The target is the DNA polymerase III delta prime subunit from Robiginitomaculaceae, or possibly one domain of it.

Target sequence: MAKGFDTEPLPESDRAPACLHPRETYDLLGHSEAERRFIQAQQSGRLHHAWLLTGPPGIGKATLAYRMSRALLGGQSLMPESLNIPKSDPISQRIESRGHGNLFVVNRPWDSKTKKFKQDIPVDLIRSVGEFLQGTAAEDKESRVVIIDSADDLNRNAENALLKMLEEPPSKTVMILLSSSPGRLLPTIRSRCMAVPLKAVPKADIVDWLSRQGQGSKDMVEACANLSRGGPGKAMALAQNASEVLMPLKRFMESLDTGRVSIDIGIAKSLATQNAAVARALFWDVLEDSIQACAVYSQTDLWEGAFAPPNNKRNPEKWLKAWSLIREQKAIEAAINTDKTATLLNTLSAVRAA

Starting minibinder sequence: GDEDEEFLRKRQRDVTKRSKKAIKKFFRRKRRIEAMGEDDEDLDELEEKLDEDHSEIIDLLYEMSDNFMTTKEGLAVFREARAESEEEARQ

Co-folded model of the target and the binder:
Amino acid sequence: MAKGFDTEPLPESDRAPACLHPRETYDLLGHSEAERRFIQAQQSGRLHHAWLLTGPPGIGKATLAYRMSRALLGGQSLMPESLNIPKSDPISQRIESRGHGNLFVVNRPWDSKTKKFKQDIPVDLIRSVGEFLQGTAAEDKESRVVIIDSADDLNRNAENALLKMLEEPPSKTVMILLSSSPGRLLPTIRSRCMAVPLKAVPKADIVDWLSRQGQGSKDMVEACANLSRGGPGKAMALAQNASEVLMPLKRFMESLDTGRVSIDIGIAKSLATQNAAVARALFWDVLEDSIQACAVYSQTDLWEGAFAPPNNKRNPEKWLKAWSLIREQKAIEAAINTDKTATLLNTLSAVRAA
Amino acid sequence: GDEDEEFLRKRQRDVTKRSKKAIKKFFRRKRRIEAMGEDDEDLDELEEKLDEDHSEIIDLLYEMSDNFMTTKEGLAVFREARAESEEEARQ
């Protein structure tokens, strides 16, 4: 018998629904100034031991971190002074397969007993980073890279353990911390990192990019760009699933004030099929974002949701309650095996009644 | 225990302060844009910055929710920040 171990891939807390994992993503839309700063630091030999990439979720922070990692680990760029290291590069292949011994990636671990991700990054995982750095440093003169995705997920003990490494950095090590909420990090951690704020990719750039990819009508491309919140990967995932995700969302949002329950039943049934798992995950995300946009619109008069704004923007408490309900039901469905049709239908009905 | 609850309250106070600052910045810029002429060459730049302010408010709303603030508390932050911004504009 020559078969090795067959292991089902563990779920990944750092992979967005319907998206390539950042280690599988080579192109980066935007963030050229951040890349230029990194390249200059690397060329000058004054590379900081810790980098803190900040900005909204999904805008390419992890993609940039993997591009930096390929360069730090010796990947060969297609052009001088760029981070465009191709998929065919041996370093890229080892990183994509998770087989590179000098790269350690930290994220919220999967708990196979409870069938869900742990709520935070525990201190034991940060201690494993310490062991990684000590073991490889003693026997290896090559650079080491640590990615923490996301530093927002560190519990207090893990933050304190990480701080010690930042205060006494091991030689030839670069730590790349990702954060969407840098104010939640200990100030002492922030002060020891080279902070690189990243902005969401402008809507116009995402629209242009999707249009060049041939991804649907102008109205659909613009909806994808809006719902992506500055994330090209999410914009592409939405465009590729537009008929299953965006058309139902549009029908629901346009009918929000009319009380047409038959629309809700149709959406809930279509997204409950086994083939619809990706579309269902995307739909939960865009529903959540759309109702939040309604809540903010009711307070600011600025509409940045998909398609048209709601006619009735009064009663901002109703919008926030509906948003909170969506977040709660989404978490329950992810945590336990529920009736998928009933869960989504009840949620849509509750959003209308709010 | 008690240390965890106090840590949470500290984070809630922090996100409240940052949210009020962001909301006030948004309304100051919105009023500035509303006072500008259509042909003002700075209009496009300020509108882009307003979109950034709006995105920051969205992110802070998620942060409020992640720190277990209620919808009533979130609305209070909005209302207080807007009122403070209007008072500052009168001065």

All structures and binding changes here are computed predictions, not laboratory measurements.

Binder residue S65, in helix 2, rests against the target's W323 and hydrogen bonds to its R327. If S65M is made in the starting design, our first reference, is it worth keeping for predicted binding?

Result: No, predicted binding declines. The variant cannot be placed reliably on the target, so its contacts are unknown. Methionine lacks serine's hydroxyl, and losing the bond to the target's R327 is a plausible cause.

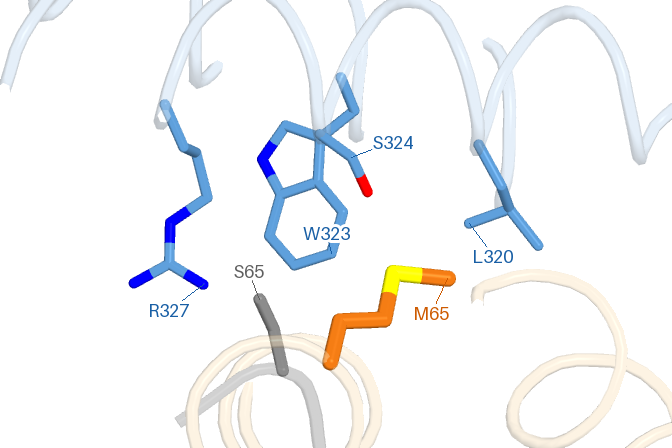
S65M is overlaid on the reference pose, with the old side chain gray, the new one orange and target residues L320, W323, S324 and R327 blue. In every panel, a dashed line is a polar contact in that particular model; the description keeps to bonds found in a majority of the models.

The binder's L61, also in helix 2, lies against the target's W323. Rank L61Q against the reference: which is predicted to bind more strongly?

Result: The variant appears far stronger in the prediction and becomes the reference. Q61 hydrogen bonds to the target's Q292. The binder's H54 and Y62 gain contact with target residues T300 and R229, respectively, while its T71 loses the target's K321. Glutamine probably helps by giving a polar neighbor a partner that leucine cannot supply.

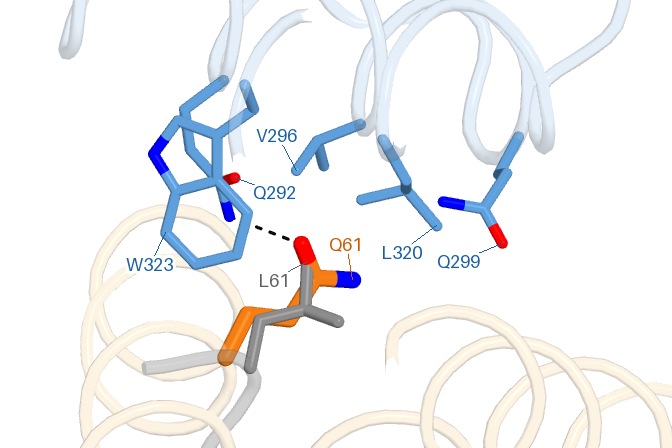
L61Q is shown with target residues Q292, V296, Q299, L320 and W323.

In binder helix 3, F78 sits against the target's Q299 and T300. Would you expect F78S to make a stronger or weaker binder?

Result: Much weaker, by prediction, so F78 stays. No dependable binding position emerges. Serine is probably too small to cover the surface that the aromatic ring occupies.

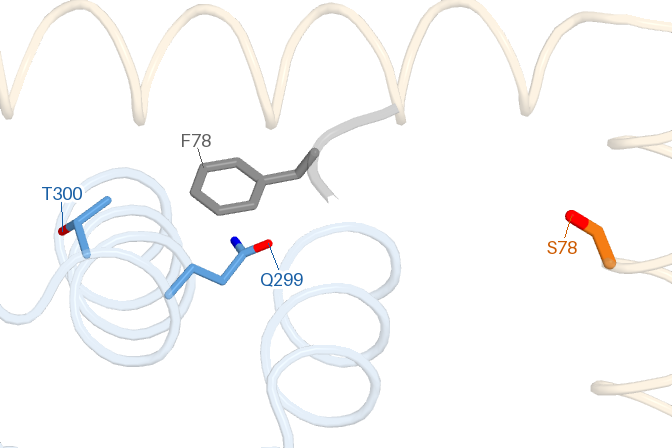
F78S is overlaid on the reference pose beside target residues Q299 and T300.

The binder's E3, in helix 1, has no lasting target contact. Its H54, in helix 2, nestles among the target's V296, T300, L302 and E304, hydrogen bonding to T300 and the L302 backbone. Its T71, in helix 3, touches the target's L320. Can I order E3D, H54Q and T71S together without expecting to lose binding?

Result: No, predicted binding drops sharply, and the reference stands. The modelled complex is too uncertain to read. Replacing the histidine ring or removing threonine's methyl group could loosen the packing, but this variant cannot separate the three mutations.

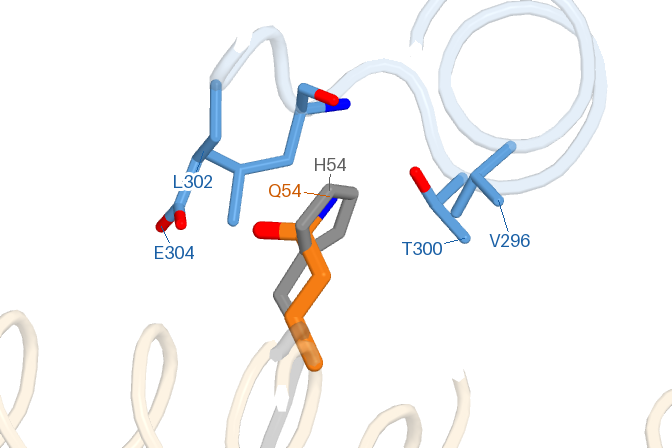
H54Q is overlaid on the reference pose among target residues V296, T300, L302 and E304.

In binder helix 1, F7 contacts the target's R156, and F26 meets the target's T300 and L302. The binder's R82, in helix 3, hydrogen bonds to the target's backbone at Q299. Is a variant with F7W, F26D and R82Y predicted to bind more tightly or more loosely than the reference?

Result: Far more loosely, as computed, so none is kept. There is no trustworthy arrangement to inspect. F26D puts a charge beside a hydrophobic target leucine, which may be costly, though the bulkier tryptophan or the missing arginine could also be responsible.

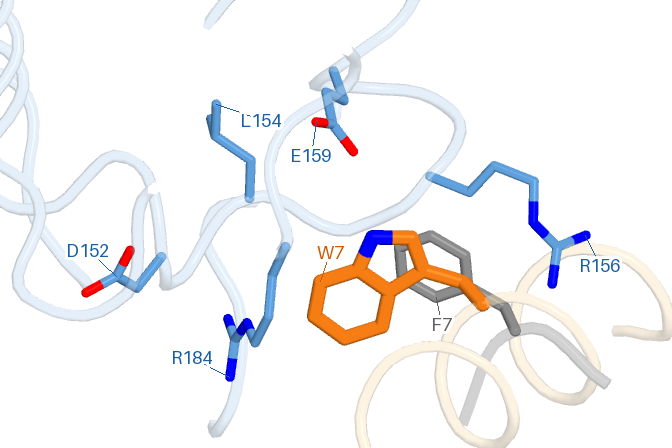
F7W is overlaid on the reference pose near target residues D152, L154, R156, E159 and R184.

D51, in binder helix 2, lies against the target's E304, and both are negatively charged. If D51H is adopted, is it worth keeping for predicted binding?

Result: Yes, predicted binding improves, and D51H joins L61Q in the reference. H51 touches the target's L302 and E304 and hydrogen bonds to the latter. The benefit likely comes from exchanging charge repulsion for a hydrogen bond, with extra packing from the ring.

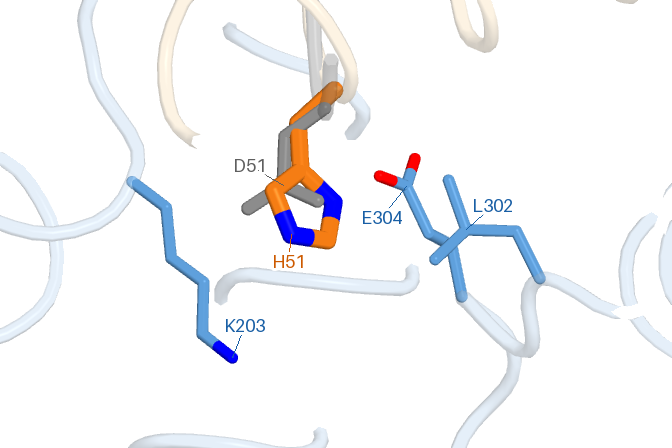
D51H is shown with target residues K203, L302 and E304.

The binder's I58, in helix 2, fits against the target's R229, Q292 and V296. Rank I58L against the reference: which has the stronger modelled binding?

Result: Neither; they look equivalent in the prediction, and the reference is unchanged. Leucine keeps the same neighbors, and its backbone hydrogen bonds to the target's Q292. Elsewhere, gains accompany losses: the target's T300, for example, meets the binder's F27 but parts from its H54. These equally sized hydrophobic side chains seem to do much the same job.

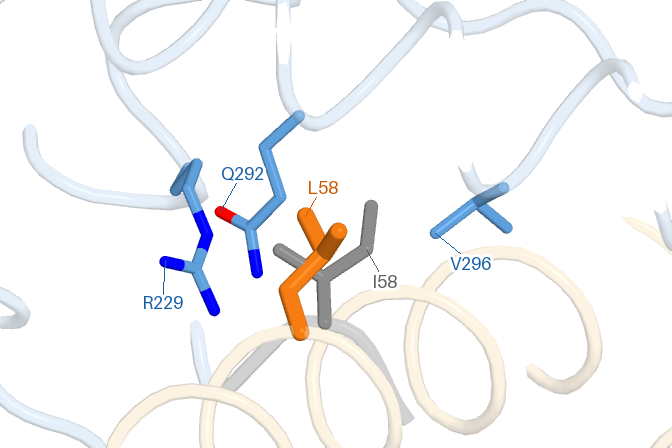
I58L is shown with target residues R229, Q292 and V296.

With L61Q and D51H in place, the binder's S65 still touches the target's W323 and hydrogen bonds to its R327. If S65M is made in this background, would you expect a stronger or weaker binder?

Result: Weaker, according to the prediction, so serine stays. M65 lies against the target's W323, S324 and R327, but the hydrogen bond is gone, as is the contact between the binder's L50 and the target's L302. The broader packing apparently does not make up for the hydroxyl.

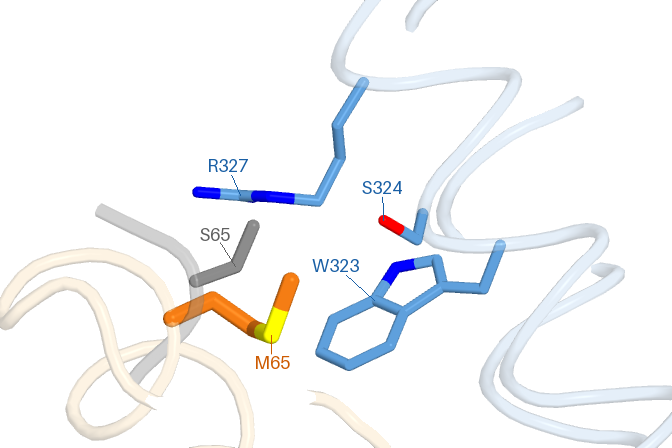
S65M is shown with target residues W323, S324 and R327.

In binder helix 2, I57 grazes the target's V296, and D66 forms a salt bridge with the target's R327. The binder's K72, in helix 3, just reaches the target's E317. Can I order I57E, D66N and K72R together without a predicted loss of binding?

Result: No, binding is expected to fall steeply, and all three are set aside. Where this variant would sit is unclear. Neutral asparagine cannot preserve the salt bridge, and glutamate may be poorly suited beside the target's V296, but no mutation can be singled out.

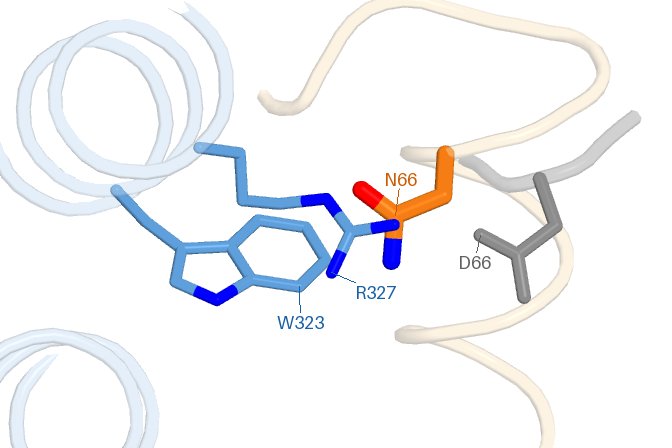
D66N is overlaid on the reference pose beside target residues W323 and R327.

The binder's T71, in helix 3, leans on the target's L320. With T71S as its only mutation, is the variant predicted to bind more tightly or more loosely than the reference?

Result: Much more loosely in the prediction, so threonine is retained. S71 makes no consistent target contact, and the binder shifts. Some contacts appear, including binder T70 with target W323, but helix 2 loses interactions with the target's L302 and Q292. Threonine's methyl group may help seat the binder against the target's L320. This mutation could also account for the earlier decline with E3D and H54Q, although that does not show those two to be harmless.

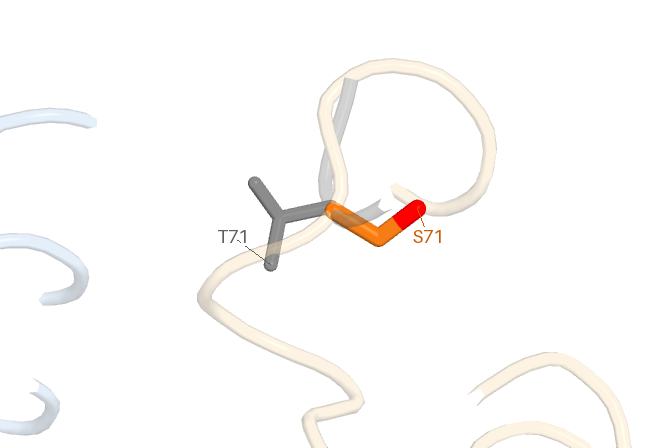
T71S is shown with the reference binder overlaid on the variant's pose and no target residues drawn.

The binder's K10, in helix 1, and G74, in helix 3, have no persistent target contacts, while its I58 meets the target's R229, Q292 and V296. If K10E, I58R and G74I are adopted together, are they worth keeping for predicted binding?

Result: Yes, computed binding improves, and all three enter the reference. R58 keeps the old neighbors and reaches the target's A293. It forms salt bridges with the target's D289 and E304 and hydrogen bonds to Q292 and the D289 backbone, despite lying near the positive R229. The binder's I74 now touches the target's L320, while E10 still has no steady partner. Nearby, binder S55 gains hydrogen bonding to target R229, and binder Y62 loses its contacts with target R229 and D289. Both the polar network and the new hydrophobic contact plausibly help, but their contributions cannot be separated.

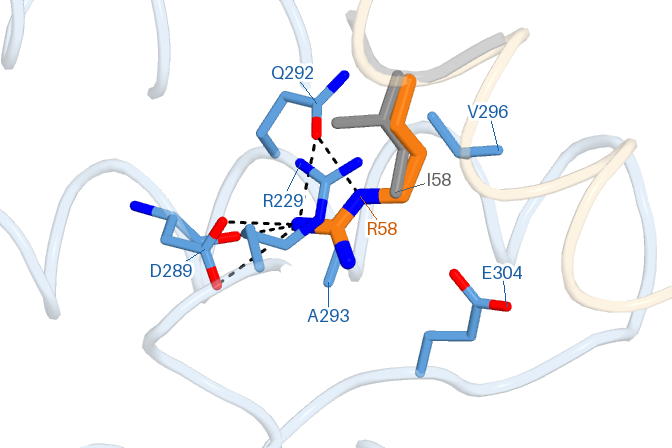
I58R is shown with target residues R229, D289, Q292, A293, V296 and E304.

I57, in binder helix 2, only brushes the target's V296. Rank I57L against the reference: which is expected to bind more strongly?

Result: Neither; their predicted binding is about equal, so I57 remains. L57 skims the target's T300 instead. The binder's H51 regains packing with the target's E304, and its Q61 hydrogen bonds to the target's Q299. A conservative swap at the edge of the interface probably has little to alter.

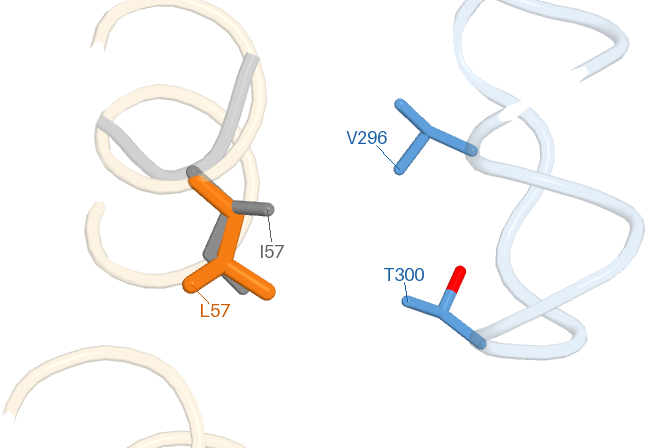
I57L is shown with target residues V296 and T300.

Y62, in binder helix 2, lies across the target's E288, Q292, W323 and R327. Would you expect Y62R to give a stronger or weaker binder?

Result: Neither; modelled binding is comparable, and the reference keeps tyrosine. R62 forms salt bridges with the target's E288 and D289, hydrogen bonds to its Q292 and still touches its W323. The binder's Q61 switches its hydrogen bond from target Q292 to Q299. Repulsion from the target's nearby R229 and R327, along with lost ring packing, may cancel the new attractions.

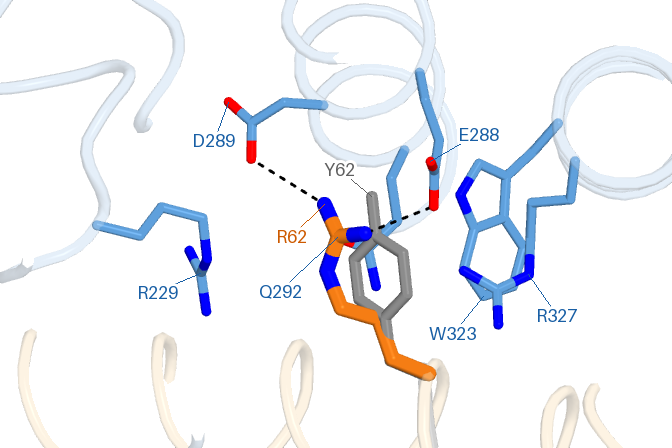
Y62R is shown with target residues R229, E288, D289, Q292, W323 and R327.

The best design overall carries K10E, D51H, I58R, L61Q and G74I. It is predicted to bind far better than the start, and its interface is modelled with confidence.

Final sequence: GDEDEEFLRERQRDVTKRSKKAIKKFFRRKRRIEAMGEDDEDLDELEEKLHEDHSEIRDLQYEMSDNFMTTKEILAVFREARAESEEEARQ

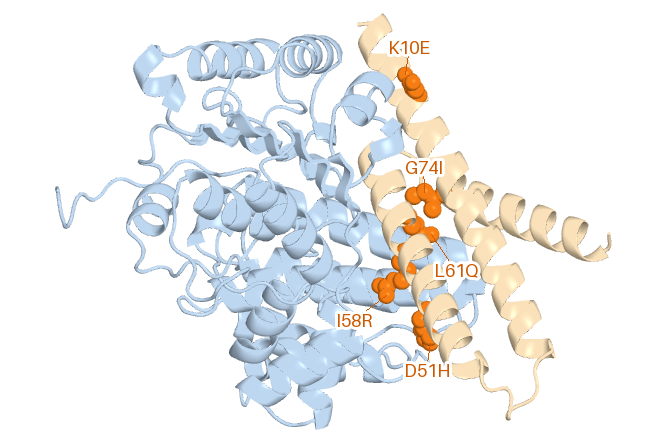
The final complex is shown with the target pale blue, the binder pale orange and the side chains that differ from the start as orange spheres.

For this target, the predictions favor a largely polar face on binder helix 2. The clearest gains come from glutamine at 61, bonding to the target's Q292, and histidine at 51, bonding to its E304. Serine at 65 is preferred to methionine beside the target's R327. Arginine at 58 suits the target's acidic D289 and E304, though its benefit appears only alongside other mutations. Position 62 accepts tyrosine or arginine, and position 57 isoleucine or leucine.

On binder helix 3, the predictions favor side chains that pack: threonine at 71 against the target's L320, phenylalanine at 78 against its Q299 and T300, and possibly isoleucine at 74. The binder's F26, H54 and D66 also look worth preserving, although they are changed only in combinations. The predictions argue against shrinking binder positions 71 or 78 to serine, putting methionine at 65, or leaving an acidic side chain at 51 facing the target's E304.